An aspartate on a helix is the landmark of this site, with its charged side chain beside a nonpolar patch and a nearby loop and strand. The target is a DUF4189 domain-containing protein from an unclassified Lysobacter, possibly just one domain of it, and the binder is a nanobody. All structures and binding outcomes here come from computation, with nothing measured.

Target sequence: MGAPSAGQPSQPRGPQWQSRFGAMSIDYTRGKLGTASNMANTRKAEKAAIAQCRANGGDDSSCKKNLLSWGNGCGVVAWGASFAAMRSGASVDAAAGEALQVCGQNTGDCQIYYSGCSYPVQY

Starting nanobody: EVQLVESGGGVVQPGGSLRLSCVASRILRELEFMAWYRQTPGNQRDWLATISKSGSTYYADSVKGRFTVSRDNAKNTVYLQMNSLRPEDTALYYCRDQKRGYWGQGTLVTVSS

A model of the two together, with the target as the first chain:
């Protein structure tokens, strides 16, 4: 019978972690991508990704509409001949597998176009 | 430079099995996300299966339960085990590196009596 541990109240705390956030923004029609990683919060990540999508020539409406953000993990864009899929997950491996599956069910020649991670930082 | 070479195609009767192999060039340091596709004349290549770097597998609905993708990193090789083959599985089968975008030359599978 495993009992829950009754922790010692005076023990030093373990490592401290700060969450980090990322985002991706796509203008699918024009083929423009904006990304952000290692941002302090979701809002900053999303704004930075949209701004980069627009700076790369994406339409403002499209860049704002096609947005995915995440915390403490990775984002991937899989892009094929006529379709792109955005997914996030705990690792590039997980996110890319899902993105490639969705992309592959919709179009040919899908490959990993972008991957980026925003993992917690220790302080 | 980077090369993918498929093998194992051939002629088999309906209900039979085949195992395809895809050997990646030693210039590649390690296998990436690898996929199998097939193509019939006049059609685009259809995605069949993907295996991730960590070995997770993903399948198109049309082959789920009959086909199994696997990898052997030591041999720089990916496999497609095809069971319960049907005449509609007749196609040219391609291997692809889904991170780098490379395609193999294809290996022909014919399912007929």

Numbering runs sequentially along each chain, not by an antibody scheme. At the start, the binder's CDR2 hydrogen-bonds to that aspartate, target Asp93, while CDR1 rests on the nonpolar patch and CDR3 meets target residues 109 to 112. Each trial changes the binder and is compared with the running best, initially the starting nanobody.

## Trial 1: Position 99

Binder Lys99, in CDR3, packs against target Ile112. What does K99R do?

Prediction: The change is computed to be unfavorable, and the variant has no reliable pose. The charge is conserved, so arginine's broader tip may be what fits poorly.

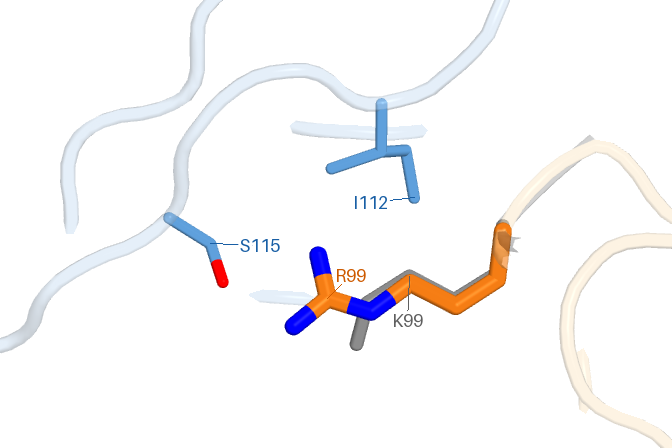
K99R near target Ile112 and Ser115, with the old side chain gray, the new one orange and target residues blue. Each close-up shows one of several predicted models, with close polar atoms joined by dashes; the text goes by what most predictions agree on, which may be fewer bonds.

## Trial 2: Position 33

Binder Phe33, in CDR1, rests on target Asp93, Ala96, Leu100 and Ile112. How does F33W fare?

Prediction: Tryptophan is predicted to be deleterious, with no dependable placement on the target. Its double ring may be too large for this patch.

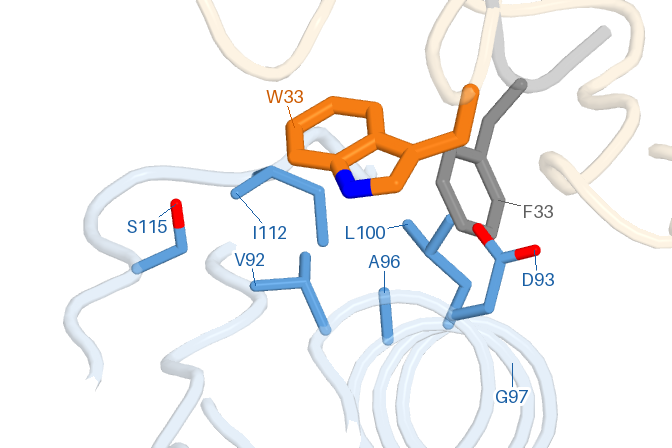
F33W with target Asp93, Ala96, Leu100 and Ile112.

## Trial 3: Position 33

F33Y adds only a hydroxyl to the ring touching those four target residues. What follows?

Prediction: The addition is computed to be unfavorable, and the pose is uncertain. A hydroxyl could be costly to bury against mostly nonpolar side chains.

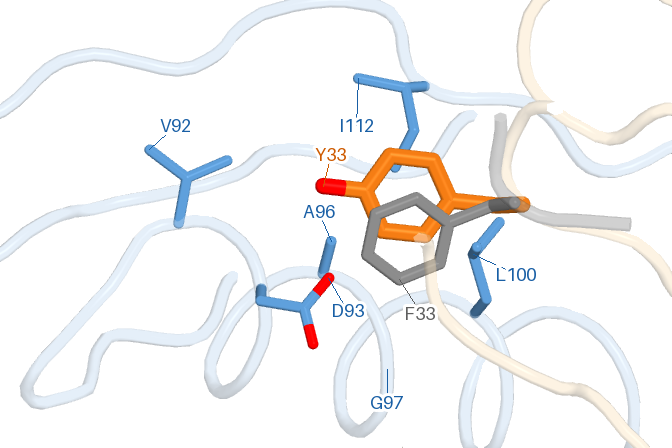
F33Y with target Asp93, Ala96, Leu100 and Ile112.

## Trial 4: Positions 34, 56 and 101

Binder Met34 in CDR1 has no steady target contact, Ser56 in CDR2 grazes target Asp93, and Gly101 in CDR3 grazes target Gln111. What comes of M34I, S56R and G101K together?

Prediction: The set is predicted to be deleterious. No trustworthy pose emerges, and the sparse original contacts do not explain the loss.

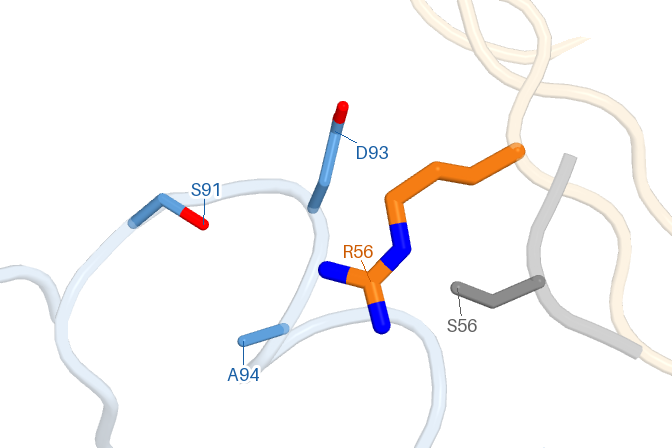
S56R with target Ser91, Asp93 and Ala94.

## Trial 5: Positions 52, 54 and 96

Binder Ser52 and Ser54, in CDR2, hydrogen-bond to target Asp93. Binder Arg96, in CDR3, packs against target Asp109 and hydrogen-bonds to Gln111 and the backbone of Asp109 and Cys110. How do S52R, S54G and R96Q fare?

Prediction: Together they are computed to be unfavorable, leaving the pose unresolved. Two polar anchors are altered at once, and either could be responsible.

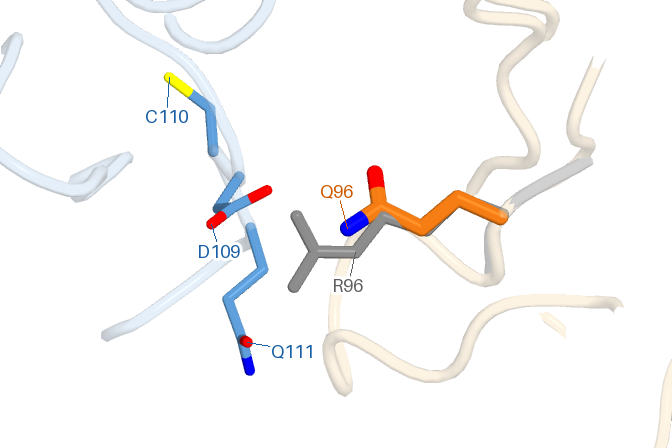
R96Q, overlaid on the earlier pose, with target Asp109, Cys110 and Gln111.

## Trial 6: Position 99

What happens when K99P replaces the binder lysine lying against target Ile112?

Prediction: Proline is predicted to be deleterious and yields no credible pose. It shortens the side chain and constrains the backbone, so, like arginine, it may fail to reproduce lysine's fit.

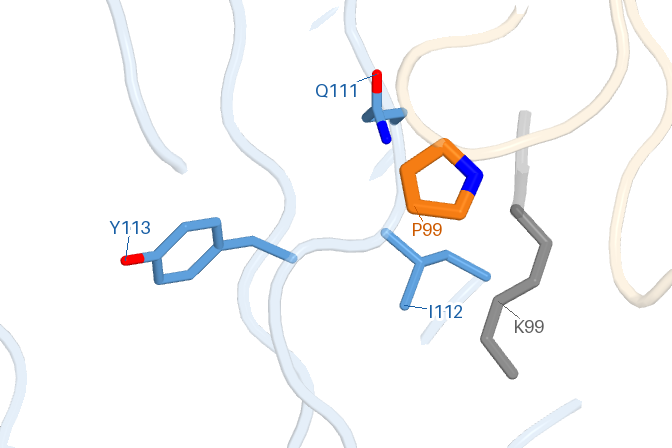
K99P, overlaid on the earlier pose, with target Gln111, Ile112 and Tyr113.

## Trial 7: Positions 54, 96 and 101

Binder Ser54 hydrogen-bonds to target Asp93, binder Arg96 bonds to target residues 109 to 111, and binder Gly101 brushes target Gln111. What do S54F, R96G and G101F do?

Prediction: This combination is computed to be unfavorable, with no convincing placement. Losing the side-chain hydrogen bonds at 54 and 96 is a plausible cause, though no change is isolated.

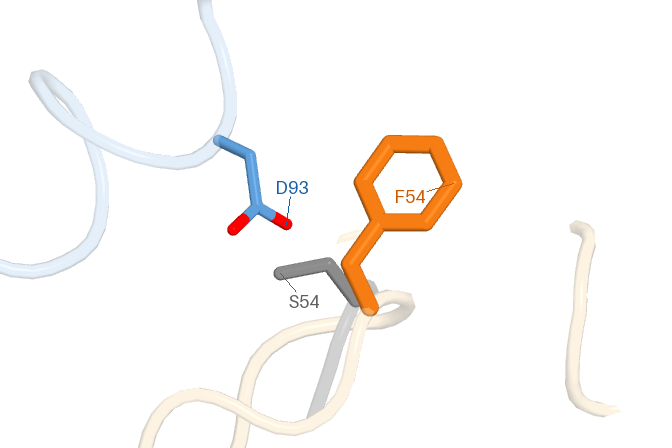
S54F, overlaid on the earlier pose, with target Asp93.

## Trial 8: Position 96

R96T alone replaces the binder arginine that bonds to target Asp109, Cys110 and Gln111. What is the effect?

Prediction: The change is predicted to be deleterious, and the pose is unreliable. Threonine probably lacks the reach and multiple hydrogen-bond donors needed to span these residues.

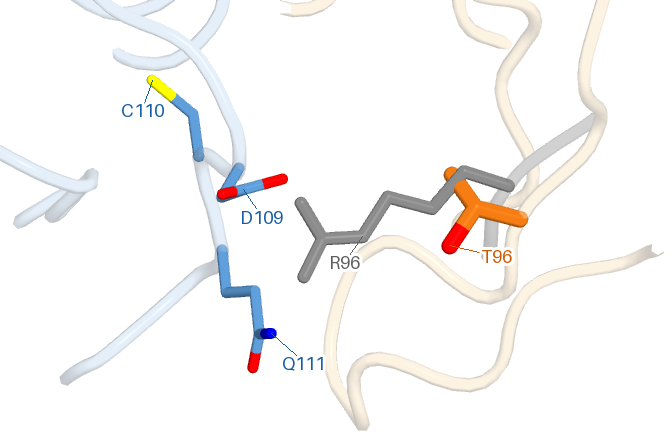
R96T with target Asp109, Cys110 and Gln111.

## Trial 9: Position 33

F33M puts a flexible nonpolar chain where binder Phe33 meets target Asp93, Ala96, Leu100 and Ile112. How does it compare?

Prediction: Methionine is computed to be unfavorable and gives no secure pose. Taken with tryptophan and tyrosine, this suggests that the patch favors phenylalanine's particular size and flat, nonpolar shape.

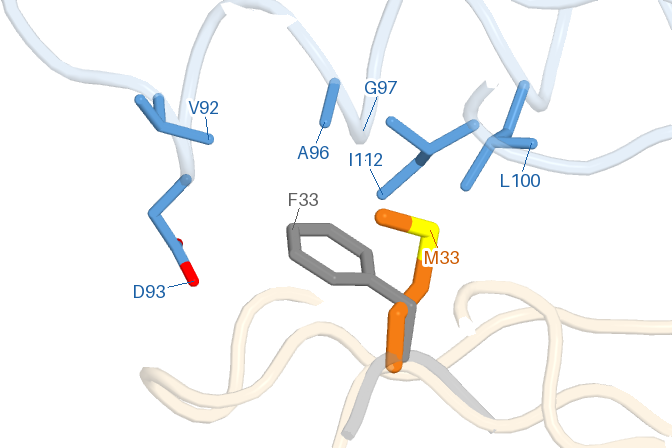
F33M, overlaid on the earlier pose, with target Asp93, Ala96, Leu100 and Ile112.

## Trial 10: Positions 54, 59 and 96

Binder Ser54 bonds to target Asp93, Tyr59 in CDR2 grazes target Gln101, and binder Arg96 bonds to target residues 109 to 111. What results from S54D, Y59E and R96S?

Prediction: The trio is predicted to be deleterious, with its placement in doubt. It makes the binder more negative against a site bearing Asp93, Glu98 and Asp109, so repulsion may add to the lost hydrogen bonds.

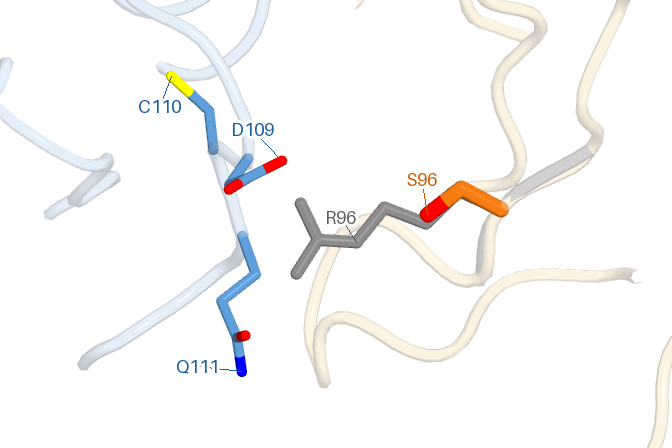
R96S, overlaid on the earlier pose, with target Asp109, Cys110 and Gln111.

## Trial 11: Positions 50, 96 and 100

Binder Thr50 in CDR2 brushes target Leu100, Arg100 in CDR3 brushes target Gln111, and binder Arg96 bonds to target residues 109 to 111. How do the more hydrophobic T50I, R96L and R100W fare?

Prediction: They are computed to be unfavorable, and no firm pose is found. Leucine cannot supply arginine's side-chain hydrogen bonds, though the other changes may also contribute.

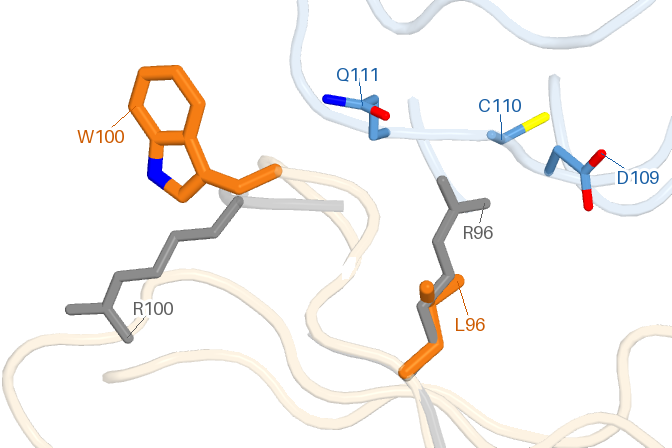
R96L and R100W, overlaid on the earlier pose, with target Asp109, Cys110 and Gln111.

## Trial 12: Positions 52, 59 and 98

Binder Ser52 bonds to target Asp93, and binder Tyr59 grazes target Gln101. Gln98 in CDR3 packs against target Leu100 and hydrogen-bonds to the backbone of Cys110 and Ile112. What do S52N, Y59L and Q98W do?

Prediction: The group is predicted to be deleterious, without a dependable pose. Tryptophan may crowd the target strand, or asparagine may meet Asp93 poorly.

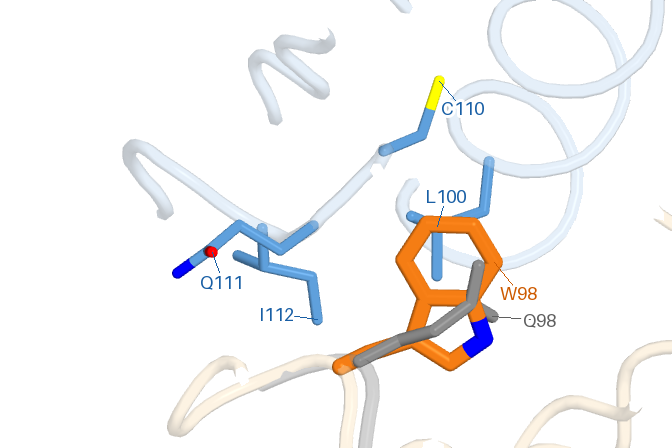
Q98W, overlaid on the earlier pose, with target Leu100, Cys110, Gln111 and Ile112.

## Trial 13: Positions 34, 52 and 56

Binder Met34 has no steady target contact, Ser52 hydrogen-bonds to target Asp93, and Ser56 only grazes it. What comes of M34I, S52T and S56R?

Prediction: The set is computed to be favorable, and all three changes enter the running best. Thr52 keeps the hydrogen bond, Arg56 forms a salt bridge with target Asp93 and packs against Ala94, and Ile34 has no steady contact. Binder Ser54 and Tyr58 gain packing against target Asp93 and Glu98, respectively. A fuller enclosure of the aspartate may explain the gain, but this trial cannot divide the credit.

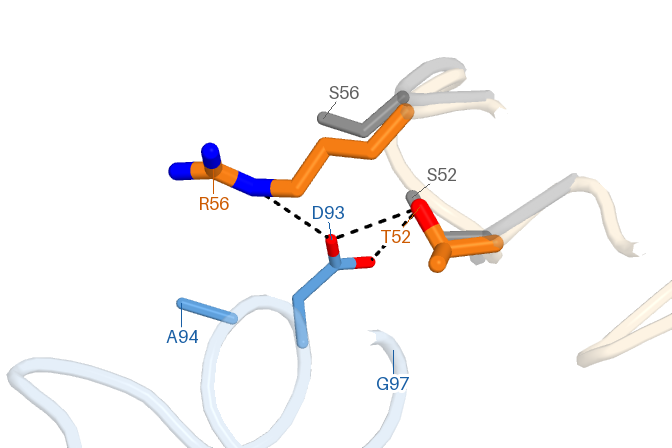
S52T and S56R with target Asp93, Ala94 and Gly97.

## Trial 14: Positions 99, 100 and 101

In the new running best, binder Lys99 packs against target Ile112, while binder Arg100 and Gly101 skim target Gln111. How do K99R, R100S and G101K fare?

Prediction: These changes are predicted to be strongly deleterious, and the pose becomes uncertain. K99R was unfavorable alone and may contribute here.

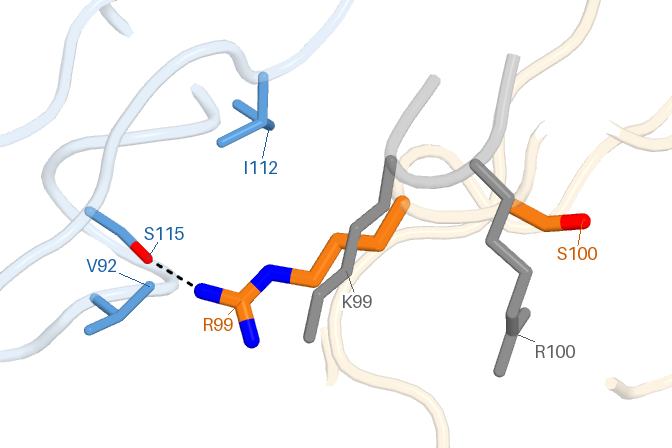
K99R and R100S with target Val92, Ile112 and Ser115.

## Trial 15: Position 101

Binder Gly101 makes only glancing contact with target Gln111. What does G101T do?

Prediction: Threonine is computed to be highly unfavorable, with no reliable placement. The contacts do not explain so large an effect, though a branched side chain might distort CDR3.

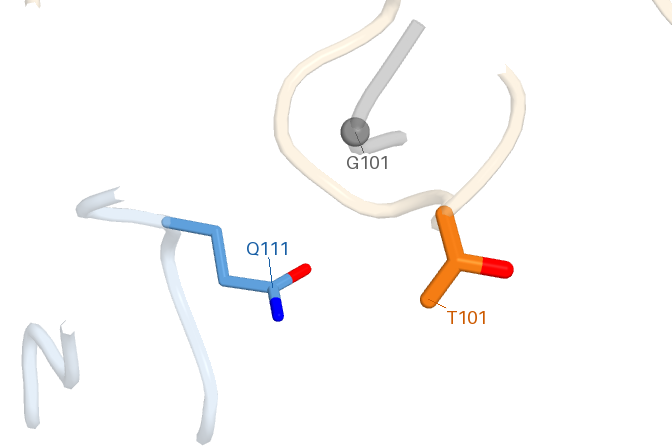
G101T with target Gln111.

## Trial 16: Position 101

What does G101K alone do at the same binder glycine, on the fringe of target Gln111?

Prediction: Lysine is predicted to be strongly beneficial and joins the running best. It has no steady target contact, so its effect is probably indirect, through loop shape or overall charge. Binder Glu32 in CDR1 now packs against target Val92 and hydrogen-bonds to the backbone of Asp93, despite the nearby like charge. Target Asp93 loses packing from binder Phe33 and Ser54 and a hydrogen bond from the Lys53 backbone.

This design differs from the unfavorable one in trial 4 only by S52T, so threonine matters in this combination. It differs from trial 14 only in keeping Lys99 and Arg100, which points to one or both replacements for that loss.

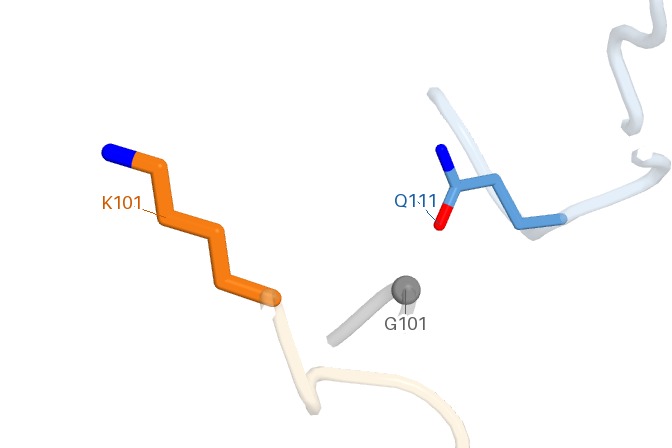
G101K with target Gln111.

## Trial 17: Position 52

Binder Thr52 hydrogen-bonds to target Asp93 and packs against it. What is the effect of T52I?

Prediction: The swap is computed to be highly unfavorable, leaving no credible pose. Isoleucine keeps the branching but replaces the hydroxyl with nonpolar bulk, which probably deprives the aspartate of a close partner.

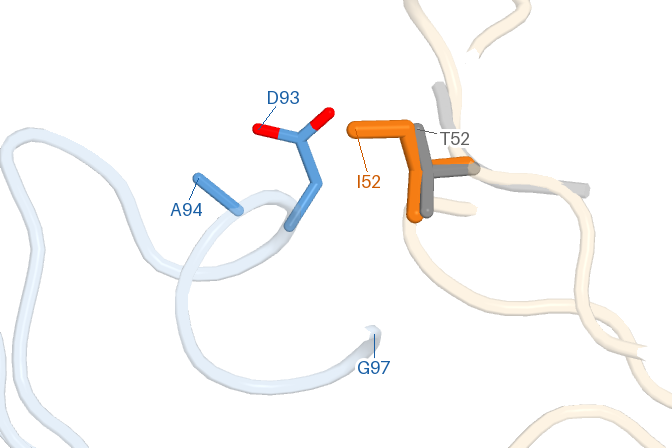
T52I, overlaid on the earlier pose, with target Asp93, Ala94 and Gly97.

## Trial 18: Positions 32, 58 and 96

Binder Glu32 touches target Val92 and Asp93, bonding to the latter's backbone. Tyr58 in CDR2 lies on target Gly97, Glu98 and Gln101, and binder Arg96 now hydrogen-bonds just to target Gln111. How do E32M, Y58F and R96N fare?

Prediction: The combination is predicted to be strongly deleterious, and its pose is unresolved. Any relief from removing the like charge seems outweighed, perhaps by lost polar contacts.

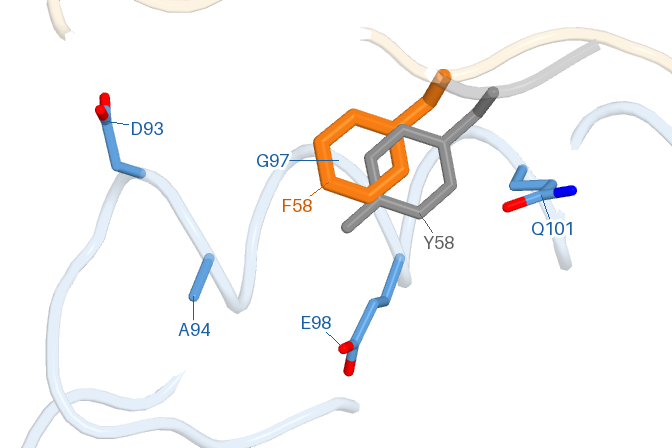
Y58F with target Gly97, Glu98 and Gln101.

## The final design

The overall best comes from trial 16 and carries M34I, S52T, S56R and G101K. It is computed to be far more favorable than the start, with moderate confidence in its interface.

Final nanobody: EVQLVESGGGVVQPGGSLRLSCVASRILRELEFIAWYRQTPGNQRDWLATITKSGRTYYADSVKGRFTVSRDNAKNTVYLQMNSLRPEDTALYYCRDQKRKYWGQGTLVTVSS

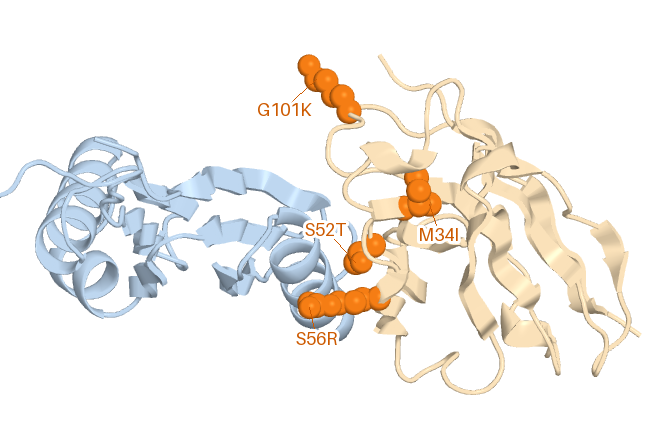
The final complex, with the target pale blue, the binder pale orange and side chains that differ from the start as orange spheres.

## What this target wants

The predictions favor small hydroxyl-bearing side chains around target Asp93, supplied by binder Thr52 and Ser54. They favor phenylalanine at binder position 33 against target Ala96, Leu100 and Ile112. Binder Trp47 and Tyr58 lay aromatic rings along the target helix, while framework Tyr37, Gln44 and Arg45 make polar contacts with target residues 108 to 110, including a salt bridge from Arg45 to Asp109.

In CDR3, the predictions favor long, positive side chains: Arg96, which bonds to target Gln111, and lysines at 99 and 101, though neither lysine is a main contact in the final model. Arg56 is retained, but its salt bridge is not among the final contacts either.

The changes to avoid, on these predictions, are tryptophan, tyrosine or methionine at binder position 33, isoleucine at 52, arginine or proline at 99, and threonine at 101. Every variant replacing Arg96 also fares worse, although only threonine is tested alone.